Nanobody substitutions against a DUF4145 domain-containing protein

The nanobody covers a surface made of helices and an adjoining proline-containing loop on a DUF4145 domain-containing protein from unclassified Betaproteobacteria. All complexes described here are modelled, and the binding outcomes are predicted from them rather than measured. Residues are numbered sequentially along each chain.

Target sequence: MRSAQNTGSRGVFGDMASLLKHLPHHQEPTALILLKGHLLVEELLRGYIDRKLPNPTAFKHDQFLFAKILMLCRALTPPNVKSWAFDAAKKLNDVRNEIAHELDSPKVKSKLENFISLVEQHAKKSVFPPKERGEARLYMAISDLHNELVHVLHAKES

Starting nanobody: QVQLQESGGGLVQAGGSLRLSCAASGITVSNADIAWYRQTPGKQRERIAIIIGGLGIYYVDSVKGRFTISRDDAKNTMYLQMNSLIPEDTAVYYCNLQYSSEHRLRNFWGRGTQVTVSS

Folding the sequences together gives this model.
């Protein structure tokens, strides 16, 4: 199916996709920013497994959730490769799971701050949005995590 | 295809000024968050200035008051004006555009331009 040019289901996806495309990323609801970020990180992790395993199709990673995929990525990474990214990815998953359980959980705010502050601590010489701009802080933290994972998960090939 | 091309780096005496430019093609600068990073050998890149659309402009303390990030939408170009340069500003400077599209967060990077500040 071509991405945008076939069938009746295109109309429904096109309308929703067009609406989401027009929202500024820092004005998106926190849950949407988090879910998009979690998906992007998951893609990097599963791609890493596919590159590192000699026979990746024998490992049915679609049967495993994020936490197990992350654990395998950690196990596939040499111990001398040091990075905060795996701990941050775990914290990102903790927030996503809390939101999936209960959107208004009081634990969401604390878990969100735990994730953001971990990333900010490891990039303390970089500028971040101010504390009162929580969605922008989350967006930047996800972007920084994504960039670190791209670096870490490709490090053995350089 | 998105391409970023930095210019304006070079050698300058302490106390001097440089203006870095980053010309973009294949993407409209006004639709992206724009940033300047710098990197010294063996260290992580540091985001020193950023314009976040709808929020504002932010600087790390070490450059605040000396550096100014800006953009010219008509020229599709972003800038970093660097004044009162000190030897600690010596680094490779990278422009960055971050663009959120449907299902993708995209980061685009320039190739970098060397700034060297001699005492």
């Amino acid at each position: 199916m071509r991405s945008a040019q076939n069938t009746g289901s295109r109309g429904v996806f096109g309308d929703m996709a067009s609406l989401l495309k027009h929202l500024p990323h820092h004005q998106e609801p926190t849950a949407l920013i988090l879910l998009k970020g979690h998906l992007l990180v998951e893609e990097l992790l599963r791609g890493y497994i596919d590159r590192k395993l000699p026979n990746p199709t024998a490992f049915k990673h679609d049967q495993f959730l994020f936490a197990k995929i992350l654990m395998l990525c950690r196990a596939l990474t040499p111990p001398n490769v040091k990075s905060w990214a795996f701990d941050a990815a775990k914290k990102l998953n903790d927030v996503r799971n809390e939101i999936a359980h209960e959107l208004d959980s009081p634990k969401v705010k604390s878990k969100l701050e735990n994730f953001i502050s971990l990333v900010e601590q490891h990039a303390k010489k970089s500028v971040f949005p101010p504390k009162e701009r929580g969605e922008a802080r989350l967006y930047m933290a996800i972007s920084d995590l994504h960039n670190e994972l791209v670096h870490v998960l490709h490090a053995k090939e350089s | 295809q998105v391409q970023l091309q930095e210019s304006g780096g070079g050698l300058v005496q302490a106390g001097g000024s440089l203006r870095l430019s980053c010309a973009a093609s294949g993407i409209t600068v006004s639709n992206a968050d724009i940033a300047w990073y710098r990197q010294t050998p063996g260290k992580q890149r540091e985001r020193i200035a950023i314009i976040i659309g709808g929020l504002g402009i932010y600087y790390v303390d070490s450059v605040k008051g000396r550096f100014t990030i800006s953009r010219d939408d008509a020229k599709n170009t972003m800038y970093l004006q660097m004044n009162s340069l000190i030897p600690e500003d010596t680094a490779v400077y990278y422009c960055n555009l971050q663009y959120s599209s449907e299902h993708r967060l995209r980061n685009f990077w320039g190739r970098g331009t060397q700034v060297t500040v001699s005492s």

In the starting model, the binder's framework and CDR2 lie along the target loop from Lys125 to Arg133, and framework Arg47 forms a salt bridge with target Asp144. CDR3 meets the helices around target Leu40, Glu43, Tyr139 and Ser143.

Round 1 tests Ile50Val/Gln98Tyr. Binder Ile50, in CDR2, packs against target Val127 and Met140, while Gln98, in CDR3, touches Tyr139 and hydrogen-bonds to Ser143. The predicted result is a large loss in affinity. No reliable pose emerges. Valine may leave a gap, or tyrosine may be too bulky for the glutamine's polar site.

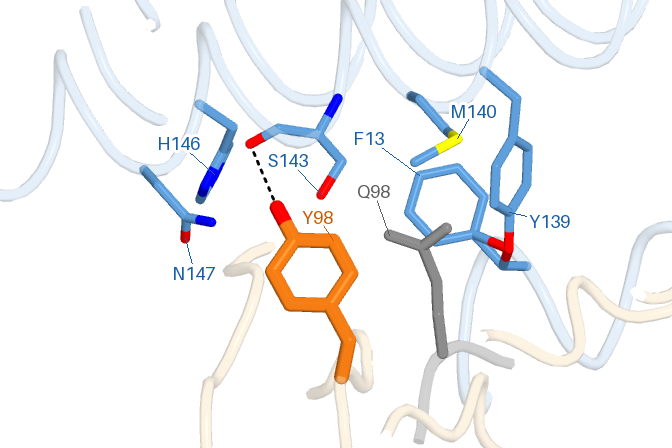
Gln98Tyr near target Tyr139 and Ser143, with the old side chain gray, the new one orange and target residues blue. Each close-up shows one of several predicted models, with close polar atoms joined by dashes; some don't hold up in repeat predictions, and the text doesn't count them.

Round 2 introduces Tyr58Met/Arg104Glu. Tyr58, in CDR2, rests on target Pro130, and Arg104, in CDR3, forms a salt bridge with target Glu43. The pair likely disfavors complex formation strongly. The binder cannot be placed with confidence, perhaps because a ring is lost from the proline or because an acid now faces Glu43.

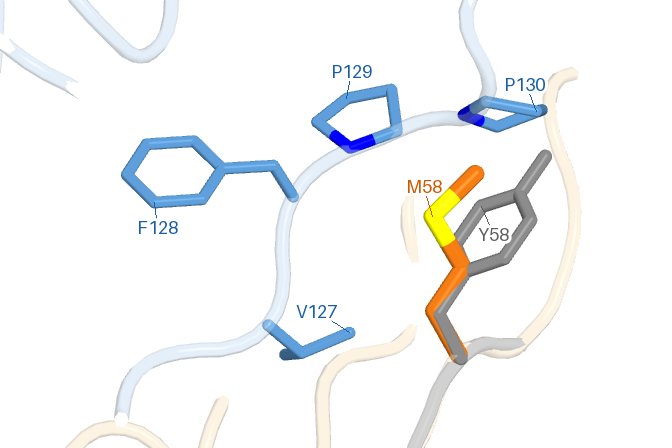
Tyr58Met beside target Pro129 and Pro130.

Round 3 makes Leu55Phe/Tyr58Ile in CDR2, where the original residues contact target Arg133 and Pro130, respectively. With these substitutions, much looser binding is expected. The model yields no dependable contacts. Both new residues are hydrophobic, so shape is a plausible cause: phenylalanine needs more room, and isoleucine lacks a flat face.

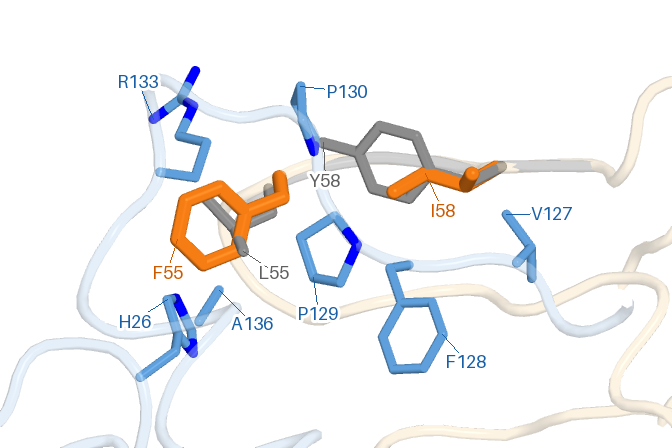
Leu55Phe/Tyr58Ile near target Pro130, Arg133 and Ala136.

Round 4 tests Tyr59Val/Leu105Thr. Tyr59, in CDR2, only grazes target Val127, whereas Leu105, in CDR3, packs against Leu40, Tyr139 and Ser143. The prediction is a steep drop in affinity. The pose is unresolved. Shorter, more polar threonine may cover the leucine's site poorly, although Tyr59 could also support the nanobody's fold.

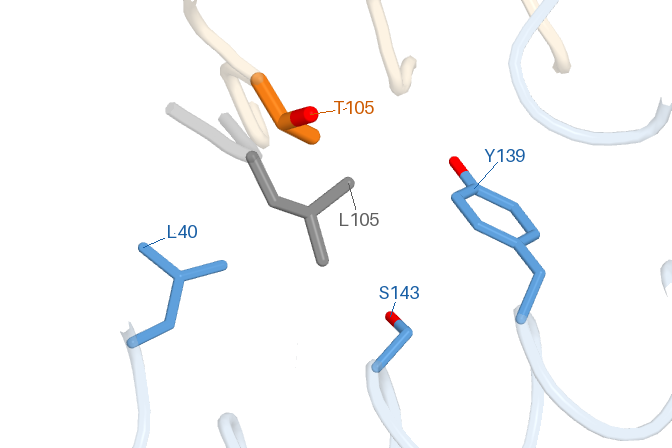
Leu105Thr near target Leu40, Tyr139 and Ser143.

Round 5 pairs the same CDR3 substitution with one in CDR1, giving Asp33Phe/Leu105Thr. Asp33 makes marginal contact with target Tyr139. This combination is predicted to hinder complex formation severely. Again no pose is credible. The recurrence casts suspicion on Thr105, but neither round tests it alone.

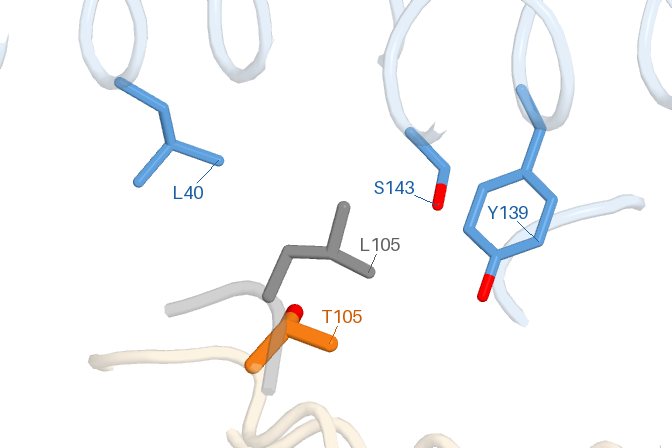
Leu105Thr with target Leu40, Tyr139 and Ser143.

Round 6 introduces Gln98Tyr/Arg104Asn, replacing the CDR3 residues that bond to target Ser143 and Glu43. The modelled binding becomes far looser. No trustworthy complex forms. Asparagine cannot make the salt bridge, and Tyr98 may crowd the helix, as suggested for round 1.

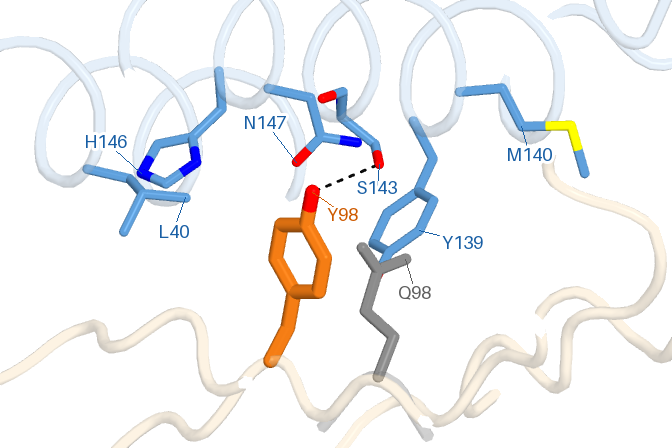
Gln98Tyr near target Tyr139, Ser143 and Asn147.

Round 7 makes Asn31Thr/Ser100Val, in CDR1 and CDR3, still on the starting design. Neither original residue has a steady target contact. The predicted result is a gain in affinity, and this variant becomes the best design so far. Thr31 packs against target Ser9 and forms a backbone hydrogen bond with Gly11, while Val100 packs against Val12 and Leu40. Elsewhere, binder Gln98 and Asn107 gain hydrogen bonds to target Asn147, and Arg47 reaches Met140, although Leu105 leaves Leu40. Added nonpolar burial and hydrogen bonding plausibly explain the gain, which belongs to the pair.

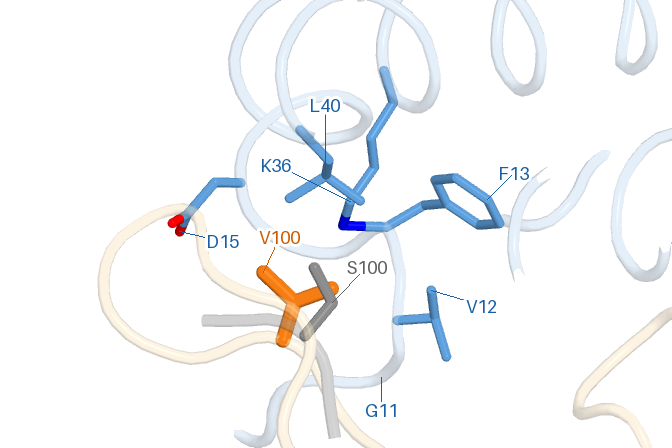
Ser100Val near target Val12 and Leu40.

Round 8 adds His103Tyr/Leu105Ser to CDR3 of this design. His103 brushes target Leu39, Leu40 and Glu43, and Leu105 now lies against Ser143 and His146. The pair likely weighs heavily against complex formation. The binder's position becomes uncertain. Serine gives up most of the leucine's packing surface, echoing the threonine variants, though the larger Tyr103 may contribute.

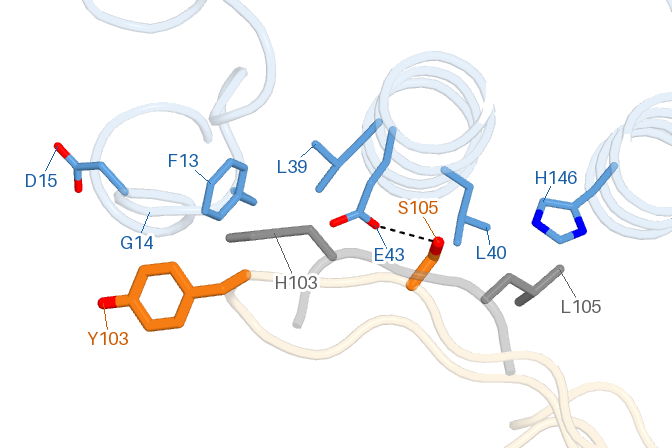
His103Tyr/Leu105Ser near target Leu40, Glu43 and His146.

Round 9 tests Gly54Met/Tyr58Glu in CDR2. Gly54 has no lasting target contact, while Tyr58 now covers target Pro129, Pro130 and Ala136. Binding is expected to loosen sharply. No convincing pose remains. A carboxylate seems ill suited to this nonpolar patch, and replacing glycine may strain the binder's loop.

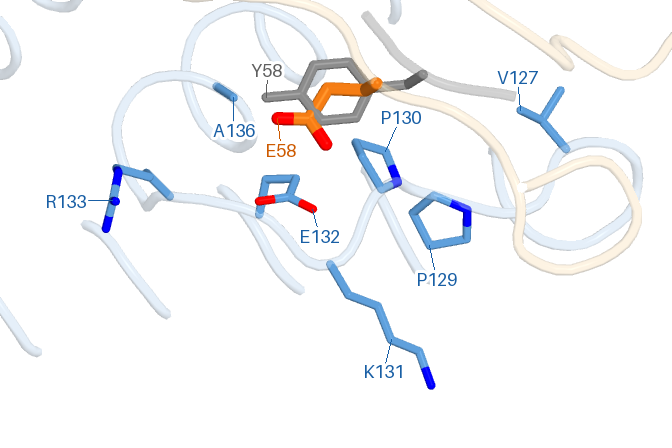
Tyr58Glu near target Pro129, Pro130 and Ala136.

Round 10 introduces Tyr58Val/His103Tyr, changing the ring on the target prolines and the histidine at the edge of Glu43. The prediction is a major loss in affinity. The model settles on no clear pose. Like methionine, isoleucine and glutamate, valine lacks an aromatic face, which may be what position 58 needs; Tyr103, however, also appeared in round 8.

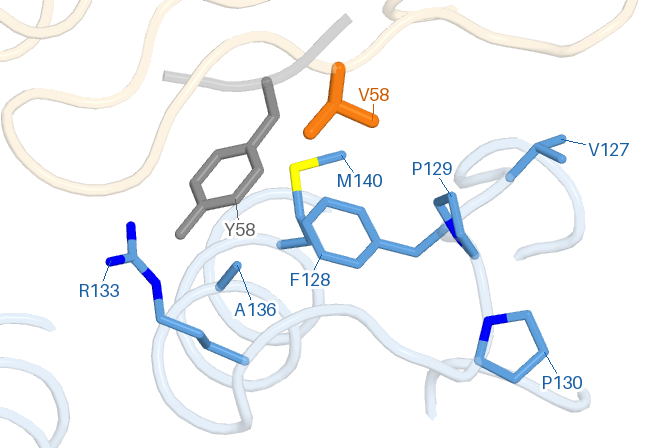
Tyr58Val beside target Pro129, Pro130 and Ala136.

Round 11 makes Asp33Tyr/Leu105Ser. In the best design so far, Asp33 packs against and hydrogen-bonds to target Tyr139, and Leu105 contacts Ser143 and His146. Complex formation is likely to suffer greatly. No interface can be assigned reliably. A ring at position 33 may disrupt the hydrogen bond, while serine probably leaves the site at 105 underfilled.

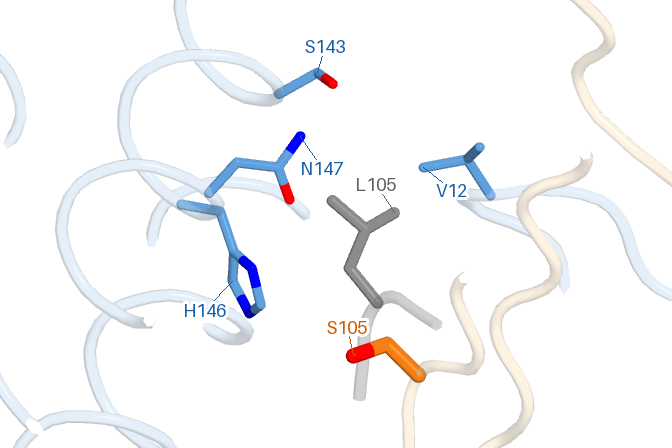
Leu105Ser near target Ser143 and His146.

Round 12 tests Arg104Val/Leu105Ile in CDR3. Arg104 now only skims target Leu40, without its starting salt bridge, and Leu105 still meets Ser143 and His146. Tighter binding is predicted, and both substitutions join the best design so far. The pose shifts: Ile105 packs against Leu40 and His146, and Val104 touches Leu40 only lightly. Binder Val100 loses Leu40, and Leu55 loses a contact with target Glu135. Unlike serine or threonine, isoleucine retains leucine's hydrophobic bulk, and its branching may fit better, though Val104 could share the credit.

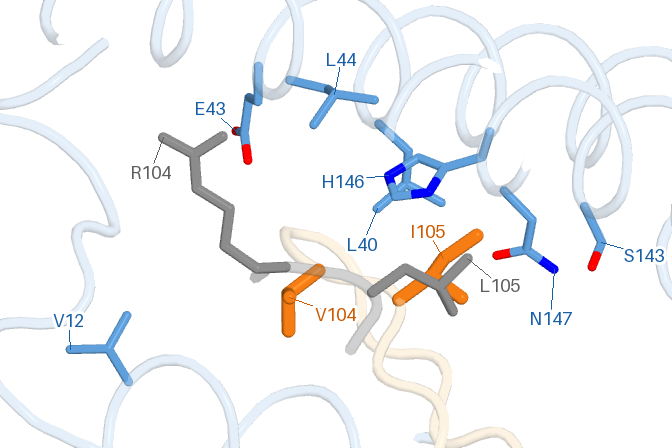
Arg104Val/Leu105Ile near target Leu40 and His146.

Round 13 introduces Gln98Glu/His103Arg in CDR3. Gln98 hydrogen-bonds to target Ser143 and Asn147, and His103 now packs against and hydrogen-bonds to Glu43. The predicted result is a large fall in affinity. In a shifted pose, Glu98 keeps those hydrogen bonds, while Arg103 leaves Glu43 for target Phe13. The lost Glu43 contact may matter, as may the cost of burying a negative charge on the helix that carries Asp144.

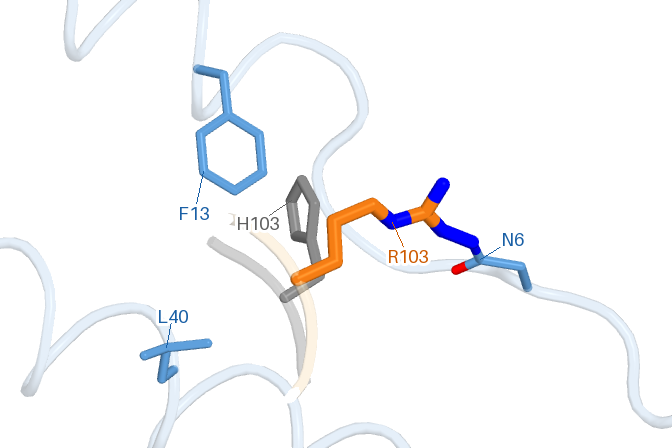
His103Arg near target Phe13 and Leu40.

Round 14 makes Glu102Leu/Asn107Tyr, also in CDR3. Glu102 has faint contact with target Leu40 and Glu43, and Asn107 hydrogen-bonds to Asn147. The pair is expected to impair complex formation badly. No well-defined pose results. Tyrosine probably cannot reproduce the compact amide pairing, while the contacts say little about Leu102.

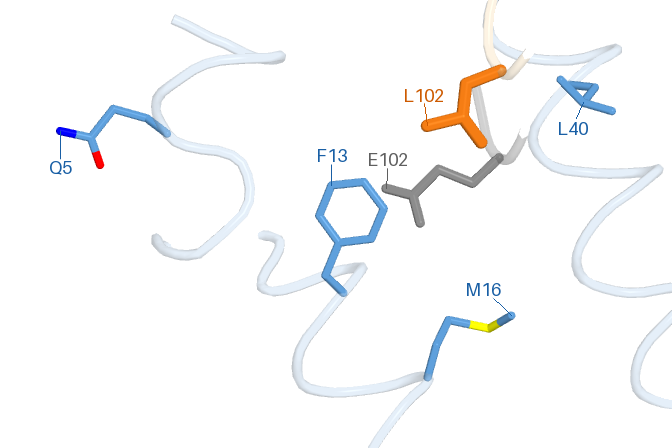
Glu102Leu near target Phe13 and Leu40.

Round 15 tests Ser101Gly/His103Arg in CDR3. Ser101 grazes target Phe13 and Leu40, and His103 is bonded to Glu43. With this pair the modelled binding tightens, and both substitutions are kept. Arg103 forms a salt bridge with Glu43, while Gly101 scarcely meets Leu40. Because the same arginine accompanied a loss in round 13, its value appears to depend on context. Glycine may let the loop aim it at Glu43, or retaining Gln98 may preserve a suitable pose.

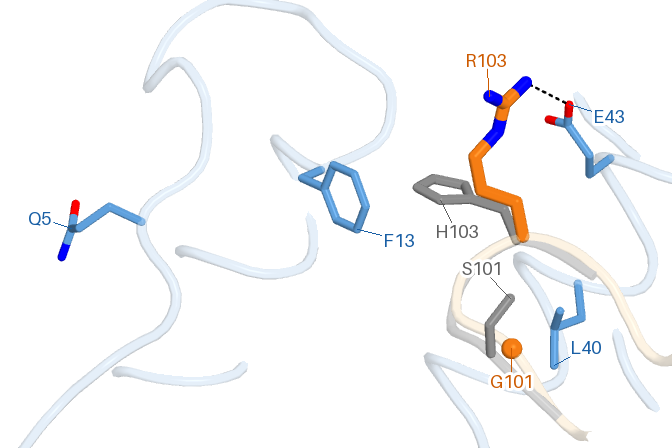
Ser101Gly/His103Arg near target Leu40 and Glu43.

The best design overall carries Asn31Thr/Ser100Val/Ser101Gly/His103Arg/Arg104Val/Leu105Ile. Its interface is modelled with confidence, and it is predicted to bind far better than the starting nanobody.

Final nanobody: QVQLQESGGGLVQAGGSLRLSCAASGITVSTADIAWYRQTPGKQRERIAIIIGGLGIYYVDSVKGRFTISRDDAKNTMYLQMNSLIPEDTAVYYCNLQYVGERVIRNFWGRGTQVTVSS

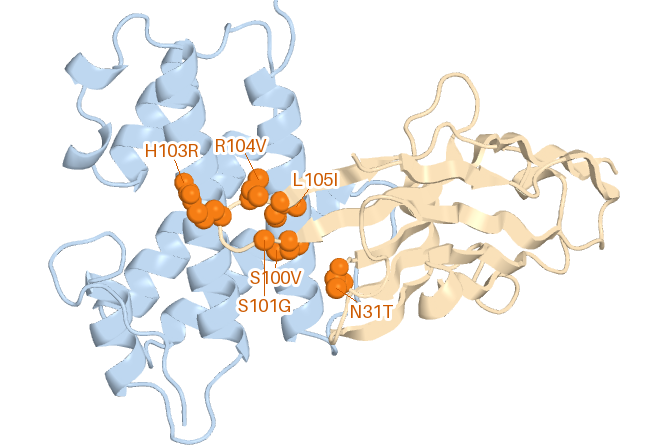
The final complex, with the target pale blue, the binder pale orange and side chains that differ from the start shown as orange spheres.

Along the target loop, the predictions favor keeping an aromatic Tyr58 over Pro129, Pro130, Arg133 and Ala136. Binder Arg47 hydrogen-bonds to the backbone of Ser126 and Val127 and pairs with Asp144, flanked by Glu46 on Lys125 and Val60 on Ser126 and Val127; these framework residues were never varied. Nonpolar Ile52 and Leu55 together cover target Ala136, Tyr139 and Met140.

On the helices, the predictions favor a leucine-sized hydrophobe at binder position 105 against Leu40 and His146, neutral amides at 98 and 107 for the Ser143 and Asn147 site, and Asp33 against Tyr139. Target Glu43 suits a positive partner, here Arg103 with Gly101 nearby. Small nonpolar Val100 and Val104, together with Thr31, accompany predicted gains but make no firm contacts in the final model. The substitutions to avoid are nonaromatic residues at 58, small polar ones at 105, tyrosine or glutamate at 98, and large aromatics at 33, 103 or 107. Because every substitution was tested in a pair, each preference remains an inference.